Side-chain substitutions in a minibinder against a cyanobacterial response regulator

The target is a response regulator receiver protein from Cyanophyceae.

Target sequence: MQDLPNQRLVLVLQSEPTHRQLIQGMLAEHDVHPHIVAIDNTQDALNFLRQQEQFANSHRPDLILLDLELGGKTTGYDLLALLKTDPSLRRIPIIVLTLSDRLEDIVKTYAVQGNCYVIRPGDRQQLAETIRRIEDFWLKIVTLPRE

Starting binder sequence: SEIVRRLISLLQLFIQLLVIVRVQEREFDEEKALDYFKEELEEVAGDNEEALEKAESFAEEILEAYEESESLEELREAFSEIYEEAIEELEELS

In silico complex, binder last:
Amino acid sequence: MQDLPNQRLVLVLQSEPTHRQLIQGMLAEHDVHPHIVAIDNTQDALNFLRQQEQFANSHRPDLILLDLELGGKTTGYDLLALLKTDPSLRRIPIIVLTLSDRLEDIVKTYAVQGNCYVIRPGDRQQLAETIRRIEDFWLKIVTLPRE
Amino acid sequence: SEIVRRLISLLQLFIQLLVIVRVQEREFDEEKALDYFKEELEEVAGDNEEALEKAESFAEEILEAYEESESLEELREAFSEIYEEAIEELEELS
């Protein structure tokens, strides 16, 4: 058994329970199931990423899927800005999966540019297709790491 | 058209995935990546062979730029140029 320490870790940061369960289900449908951790608020997300409190034994994620509305309208945006400026966390790739159509959130996301990509799905099928492609690429194309 | 918009969006997704691979210093099989990109572009393009040919050519350019770029800054600049060209040429088909 050689796959446990190198399993991909995807951190899902989504406050709305229905959306969180939907994204987890879409990620889990892939045959090479990543380890999925889903967190619904900014404080637990920071504790996870900093290995603090109940997350002392957490591992650094290979990918973060971030909802801009985590913990409120602008809370996910504040977390995004923090992650991009923290030297220990800024190399973690972030894909923003926003269900908001507010232009302000989209503009703020682009202004923090770096390793993030904003996805605003028009419906659940567009979200599923995008998640499937992200998962396909990370699980089928990218060679598993690494330490 | 809807097909063109989806092809452009898919090329953008491929670009962003490759940026993440570079930042995370991960490796991948380039032939498998190109085959995957083309398969997904074909699924979106359907019978629109002209749009498909252009989109597949841009996917090839994206991977070539990935291989040729020596820094993240060079990579992002090359990807931005390819993406702008892709928008212009694919939208002309609409």
């Amino acid at each position: 058994m050689q796959d446990l320490p190198n399993q991909r870790l995807v951190l899902v940061l989504q406050s709305e329970p229905t959306h969180r369960q939907l994204i987890q289900g879409m990620l889990a449908e892939h045959d090479v199931h990543p380890h999925i951790v889903a967190i619904d608020n900014t404080q637990d997300a920071l504790n996870f990423l900093r290995q603090q409190e109940q997350f002392a034994n957490s591992h650094r994620p290979d990918l973060i899927l971030l909802d801009l509305e985590l913990g409120g309208k602008t809370t996910g945006y504040d977390l995004l800005a923090l992650l991009k400026t923290d030297p220990s966390l800024r190399r973690i790739p972030i894909i923003v999966l926003t269900l908001s159509d507010r232009l302000e959130d989209i503009v703020k996301t682009y202004a923090v540019q770096g390793n993030c990509y904003v996805i605003r799905p028009g419906d659940r099928q567009q979200l599923a297709e995008t998640i499937r492609r992200i998962e396909d690429f990370w699980l089928k194309i990218v060679t598993l790491p690494r330490e | 058209s809807e097909i063109v918009r989806r092809l452009i969006s898919l090329l953008q997704l491929f670009i962003q995935l490759l940026v993440i691979v570079r930042v995370q210093e991960r490796e991948f099989d380039e032939e498998k990546a190109l085959d995957y990109f083309k398969e997904e572009l074909e699924e979106v393009a359907g019978d629109n062979e002209e749009a498909l040919e252009k989109a597949e050519s841009f996917a090839e350019e994206i991977l070539e730029a990935y291989e040729e770029s020596e820094s993240l800054e060079e990579l992002r600049e090359a990807f931005s140029e390819i993406y702008e060209e892709a928008i212009e040429e694919l939208e002309e088909l609409s």

All structures and outcomes described here come from model predictions, and none from experiment.

The predicted verdict on Leu17Gln, in the binder's first helix, is improved binding. Leucine packs against the target's Phe137. Glutamine keeps that contact and also reaches the neighbouring Trp138, packing on it and forming a hydrogen bond. The gain probably comes from a side chain that can lie along an aromatic surface while offering a polar tip. This mutant becomes the working design.

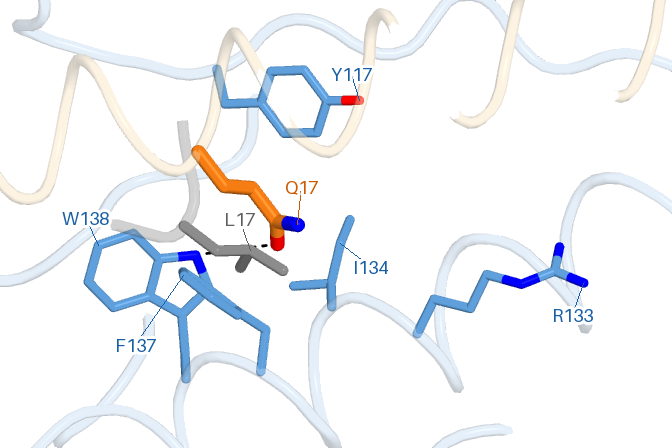
Leu17Gln near the target's Phe137 and Trp138, with the old side chain in gray, the new one in orange and target residues in blue. Here and below, any dashes link polar atoms that lie close in one sampled model; only those that persist from model to model count as bonds in the text.

Set against the working design, the Leu13Arg mutant is expected to bind about equally well. In the first helix, leucine rests on the target's Tyr117 and Arg133, whereas arginine rests on Val118. The binder's Arg6 loses its salt bridge to target Glu129, while its Arg26 gains packing on target Pro93 and Trp138. These changes may offset one another, and Leu13 stays.

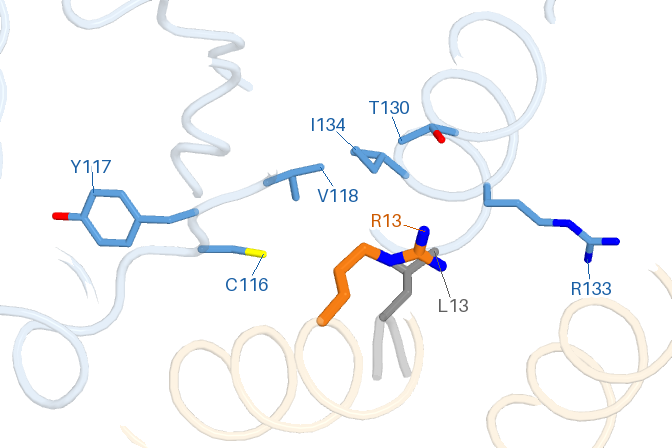
Leu13Arg with the target's Tyr117, Val118 and Arg133.

Val21Phe + Glu40Gln is predicted to weaken binding. Phenylalanine in the first helix retains valine's contacts with the target's Phe137 and Trp138 and adds Val142. In the second helix, glutamine replaces the salt bridges to target Arg132 and Arg133 with neutral hydrogen bonds. Lost charge pairing is a plausible cause, although the bulkier ring could also contribute. Neither substitution is kept.

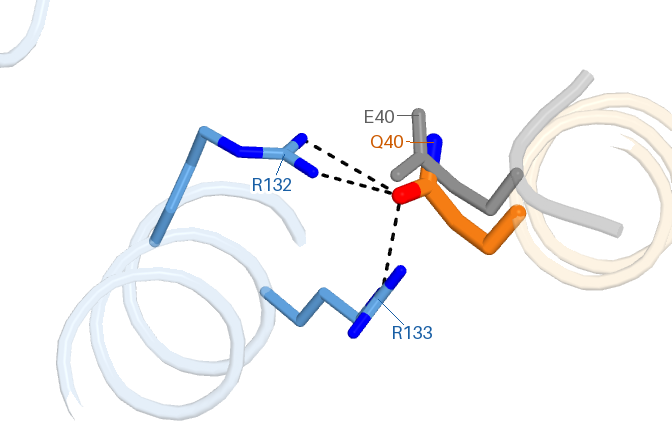
Glu40Gln with the target's Arg132 and Arg133.

For Arg6Glu + Glu25Ile, the computed verdict is essentially unchanged binding. Reversing the charge early in the first helix turns a salt bridge with the target's Glu129 into an encounter between like charges, but also removes a positive charge from beside target Arg133. In the following loop, Ile25 loses the backbone hydrogen bond that glutamate made to target Arg91. Neither lost bond appears essential, and the working design stands.

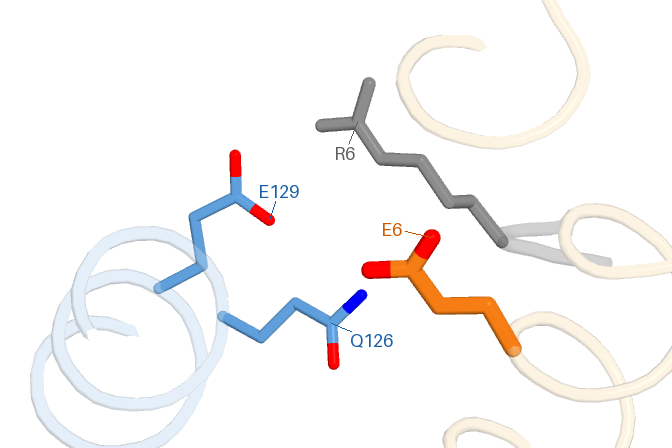
Arg6Glu with the target's Gln126 and Glu129.

The Arg6Gln + Gln16Lys mutant, altered twice in the first helix, is modelled to bind more tightly than the working design. Gln6 makes no lasting contact, giving up both the salt bridge to the target's Glu129 and the unfavourable proximity to Arg133. Lys16 still packs on target Tyr117 but lacks glutamine's hydrogen bond to it. These contacts do not readily explain the improvement, and neither substitution can be credited alone. Both are carried forward.

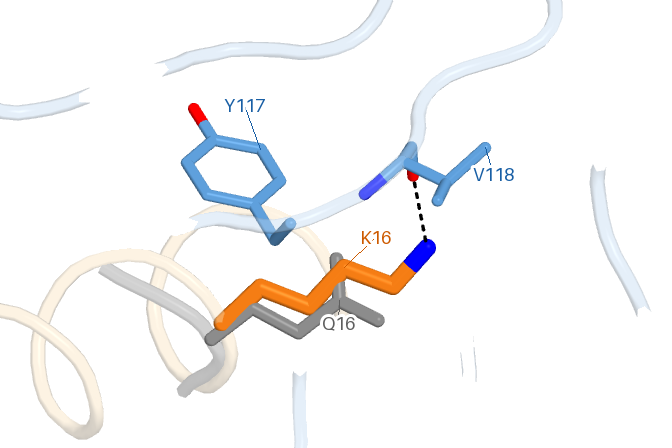
Gln16Lys with the target's Tyr117 and Val118.

Ile20Ser + Glu27Leu is predicted to leave binding much as it was. Isoleucine in the first helix covers the target's Asn115, Cys116, Tyr117 and Trp138. The smaller serine keeps only Trp138 but hydrogen-bonds to the backbone of target Gly114, which may compensate. Leu27 preserves the loop's hydrogen bonds to target Thr143, as is reasonable for bonds made through the binder's main chain. The pair is not adopted.

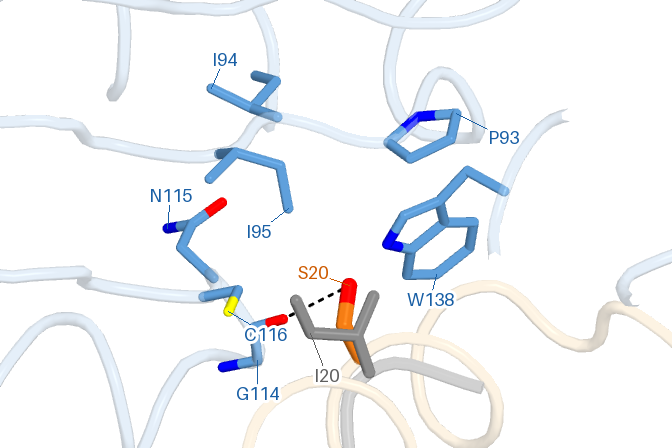
Ile20Ser with the target's Gly114, Asn115, Cys116 and Trp138.

The verdict on Gln24Glu is a predicted reduction in binding. At the end of the first helix, glutamine hydrogen-bonds to the backbone of the target's Arg91 and Ile92. Glutamate keeps similar packing and gains a hydrogen bond to target Asn115, but loses those side-chain bonds. An amide can donate hydrogen bonds to backbone carbonyls and a carboxylate cannot, which likely explains the preference. Gln24 is retained.

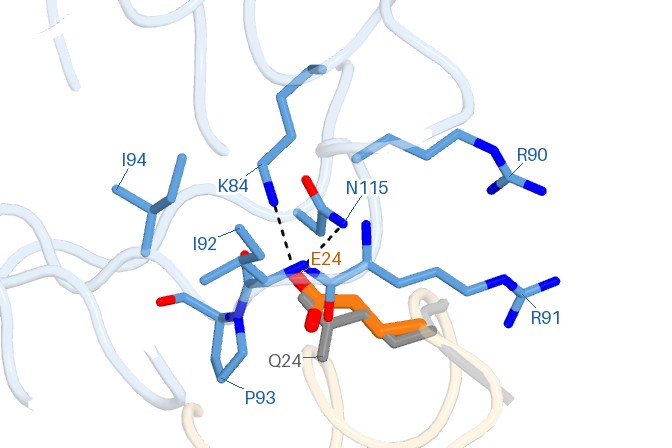
Gln24Glu with the target's Arg91, Ile92, Pro93 and Asn115.

Compared with the working design, Ile20Tyr + Arg76Phe is expected to bind more tightly. Tyrosine gives up isoleucine's contact with the target's Tyr117 but extends across Pro93, Ile94 and Ile95, keeps Asn115, Cys116 and Trp138, and hydrogen-bonds to the Ile94 backbone. In the fourth helix, phenylalanine exchanges arginine's hydrogen bonds to the backbone of target Ala111 and Val112 for packing on Lys108 and Ala111. Both rings plausibly cover nonpolar surface well, though their contributions cannot be separated. This mutant becomes the working design.

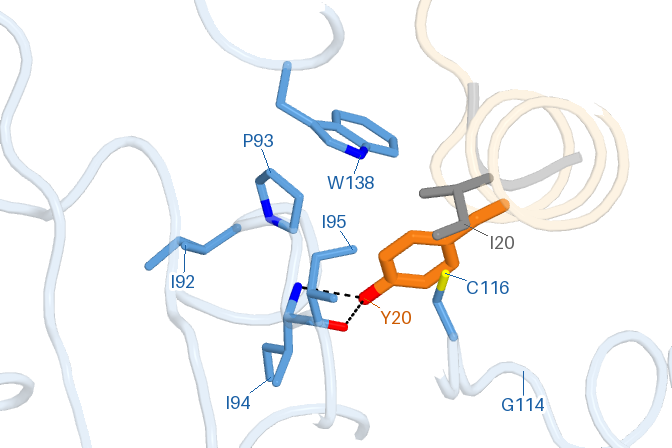
Ile20Tyr with the target's Pro93, Ile94, Ile95, Cys116 and Trp138.

Glu40Thr + Tyr83His is computed to weaken binding. Threonine merely packs on the target's Arg133, where glutamate formed salt bridges with both Arg132 and Arg133. In the fourth helix, histidine loses tyrosine's marginal contact with target Asp105. The binder's Glu43 picks up a salt bridge to Arg133, apparently without making up the deficit, and the mutant is set aside.

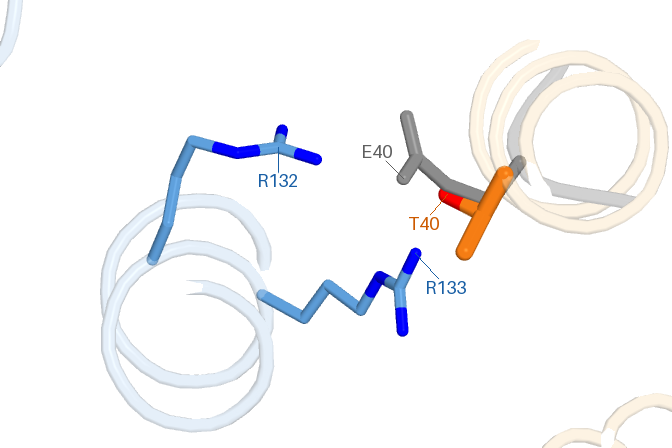
Glu40Thr with the target's Arg132 and Arg133.

For Glu27Ala + Glu40Asn, the predicted verdict is greatly reduced binding. Ala27 maintains the main-chain pairing with the target's Thr143. Asn40 hydrogen-bonds to target Arg133 but forms no salt bridge, and the binder's Gln24 loses its bonds to target Arg90 and Arg91. Every neutral replacement of Glu40 so far accompanies a setback, suggesting that its charge matters, although each comes with a second substitution. Both glutamates stay.

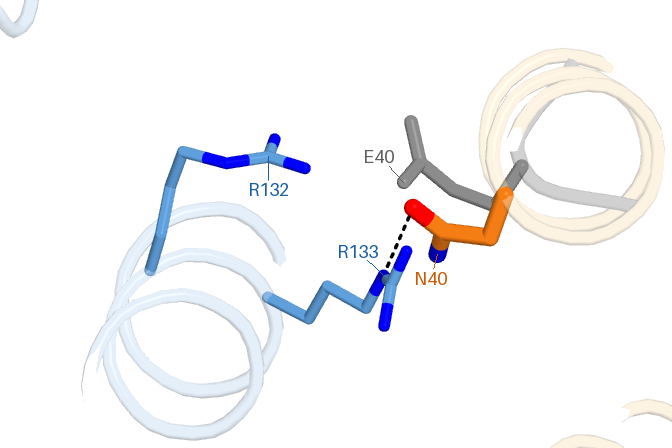
Glu40Asn with the target's Arg132 and Arg133.

The Tyr20Arg + Glu43Phe mutant is expected to bind far more weakly than the working design. The model cannot place it on the target with confidence, so its contacts are unknown. It removes the tyrosine from a largely nonpolar patch and eliminates the second helix's salt bridge from Glu43 to target Arg132. Since serine was tolerated at position 20 in an earlier design, introducing a charge there may matter more than losing bulk, but either substitution could be responsible. Neither is kept.

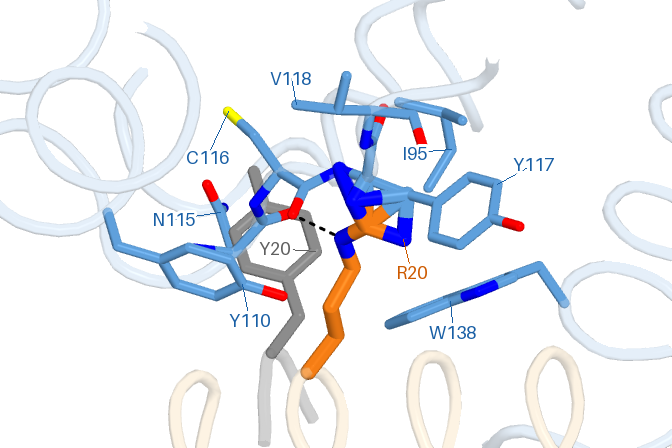
Tyr20Arg with the target's Ile95, Asn115, Cys116 and Trp138.

Gln24Glu + Phe76Val is predicted to weaken binding substantially. Glutamate abandons glutamine's contacts with the target's Arg90 and Arg91 and forms a salt bridge with target Lys84 instead. Valine touches target Val107 in place of the Lys108 and Ala111 covered by phenylalanine. The result agrees with that of Gln24Glu alone, and the smaller side chain at position 76 may add to the loss. The working design is unchanged.

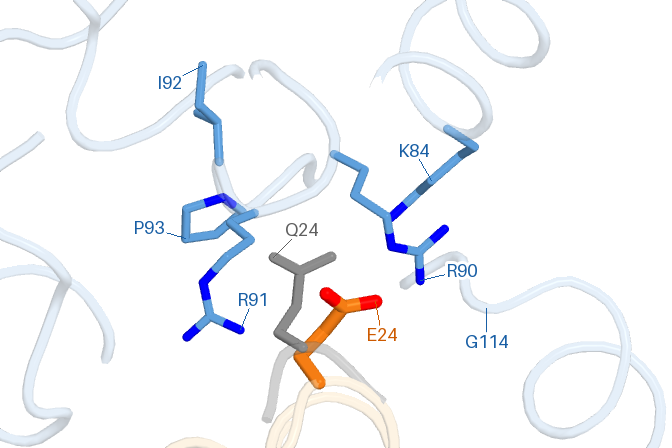
Gln24Glu with the target's Lys84, Arg90 and Arg91.

The computed verdict on Leu63Ile + Tyr83Asn is reduced binding. Position 63, in the third helix, has no persistent target contact with either side chain, and asparagine loses only tyrosine's glancing contact with target Asp105. Farther away, the backbones of binder residues 24 and 25 lose their hydrogen bonds to target Arg91. The local contacts explain little, so an indirect effect on helix packing is possible. The pair is dropped.

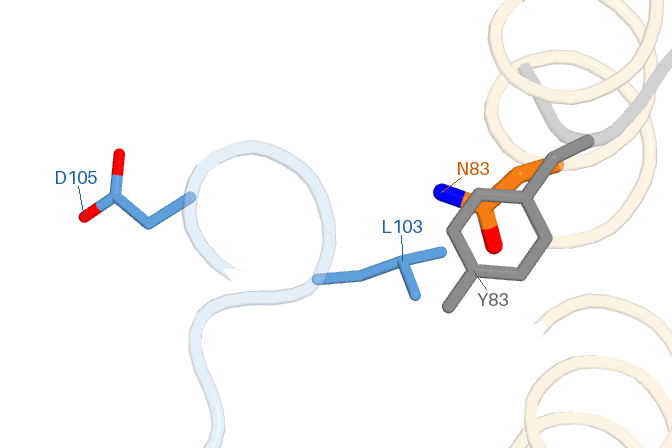
Tyr83Asn with the target's Leu103 and Asp105.

Relative to the working design, Tyr36Lys is modelled to bind much more weakly. Tyrosine in the second helix hydrogen-bonds to the target's Asp136 and packs on both Asp136 and Ile141. Lysine still touches both and even forms a salt bridge with Asp136, but it brings a positive charge close to target Arg132. That repulsion and the loss of a broad, rigid ring probably outweigh the new ion pair. Tyr36 is retained.

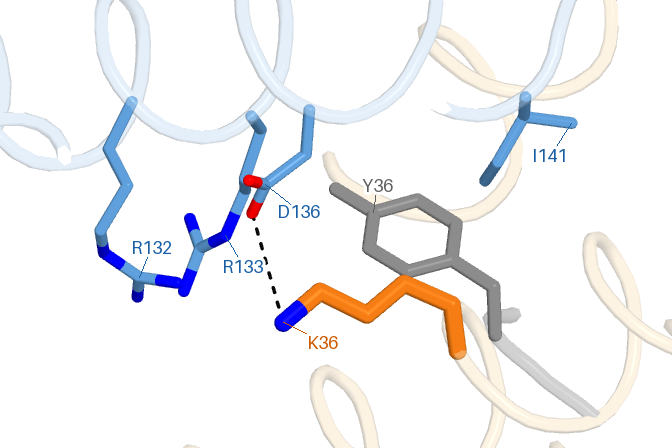
Tyr36Lys with the target's Arg132, Asp136 and Ile141.

Gln17Met + Phe37Leu is predicted to weaken binding. Methionine packs on the target's Ile134 and Phe137 but loses glutamine's hydrogen bond to Trp138. In the second helix, leucine no longer reaches target Phe137 as phenylalanine did. Either loss could account for the result, which is consistent with the earlier preference for glutamine over leucine at position 17. Neither substitution is carried forward.

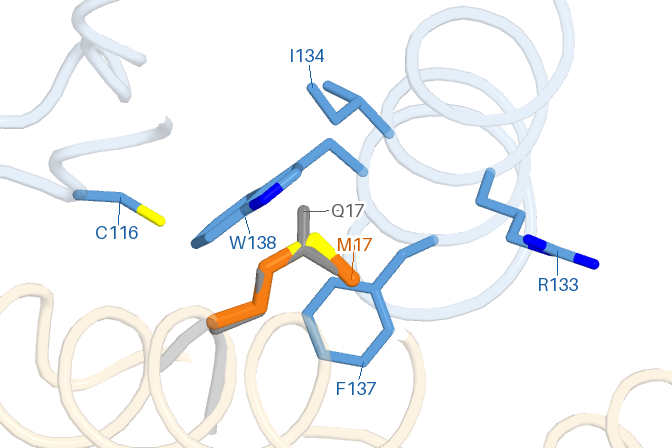
Gln17Met with the target's Ile134, Phe137 and Trp138.

The best design overall is therefore Arg6Gln + Gln16Lys + Leu17Gln + Ile20Tyr + Arg76Phe. It is predicted to bind far better than the starting binder, and its interface is modelled with confidence.

Final binder sequence: SEIVRQLISLLQLFIKQLVYVRVQEREFDEEKALDYFKEELEEVAGDNEEALEKAESFAEEILEAYEESESLEELFEAFSEIYEEAIEELEELS

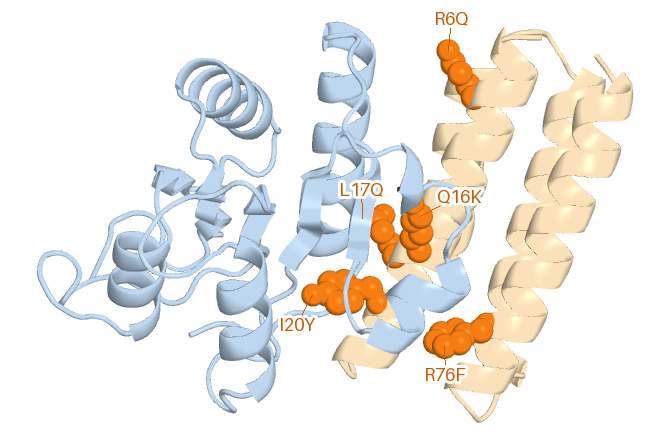
The whole final complex, with the target in pale blue, the binder in pale orange and side chains that differ from the start as orange spheres.

The predictions favour a binder whose first two helices combine nonpolar packing with well-placed hydrogen bonds. The clearest evidence comes from single substitutions, which support glutamine at binder position 17 against the target's Phe137 and Trp138, glutamine at 24 beside the Arg91 loop, and tyrosine at 36 against Asp136 and Ile141. Paired substitutions more tentatively support tyrosine at 20 on the patch around target Ile94, phenylalanine at 37 on Phe137 and at 76 on Lys108 and Ala111, and glutamate at 40, and perhaps 43, facing the Arg132 and Arg133 pair. Binder positions 6 and 13 appear more tolerant, and position 27 contacts the target through its backbone. The models argue against glutamate at 24, lysine at 36 and, less certainly, arginine at 20 or a neutral residue at 40, even when the replacement offers a new salt bridge or hydrogen bond.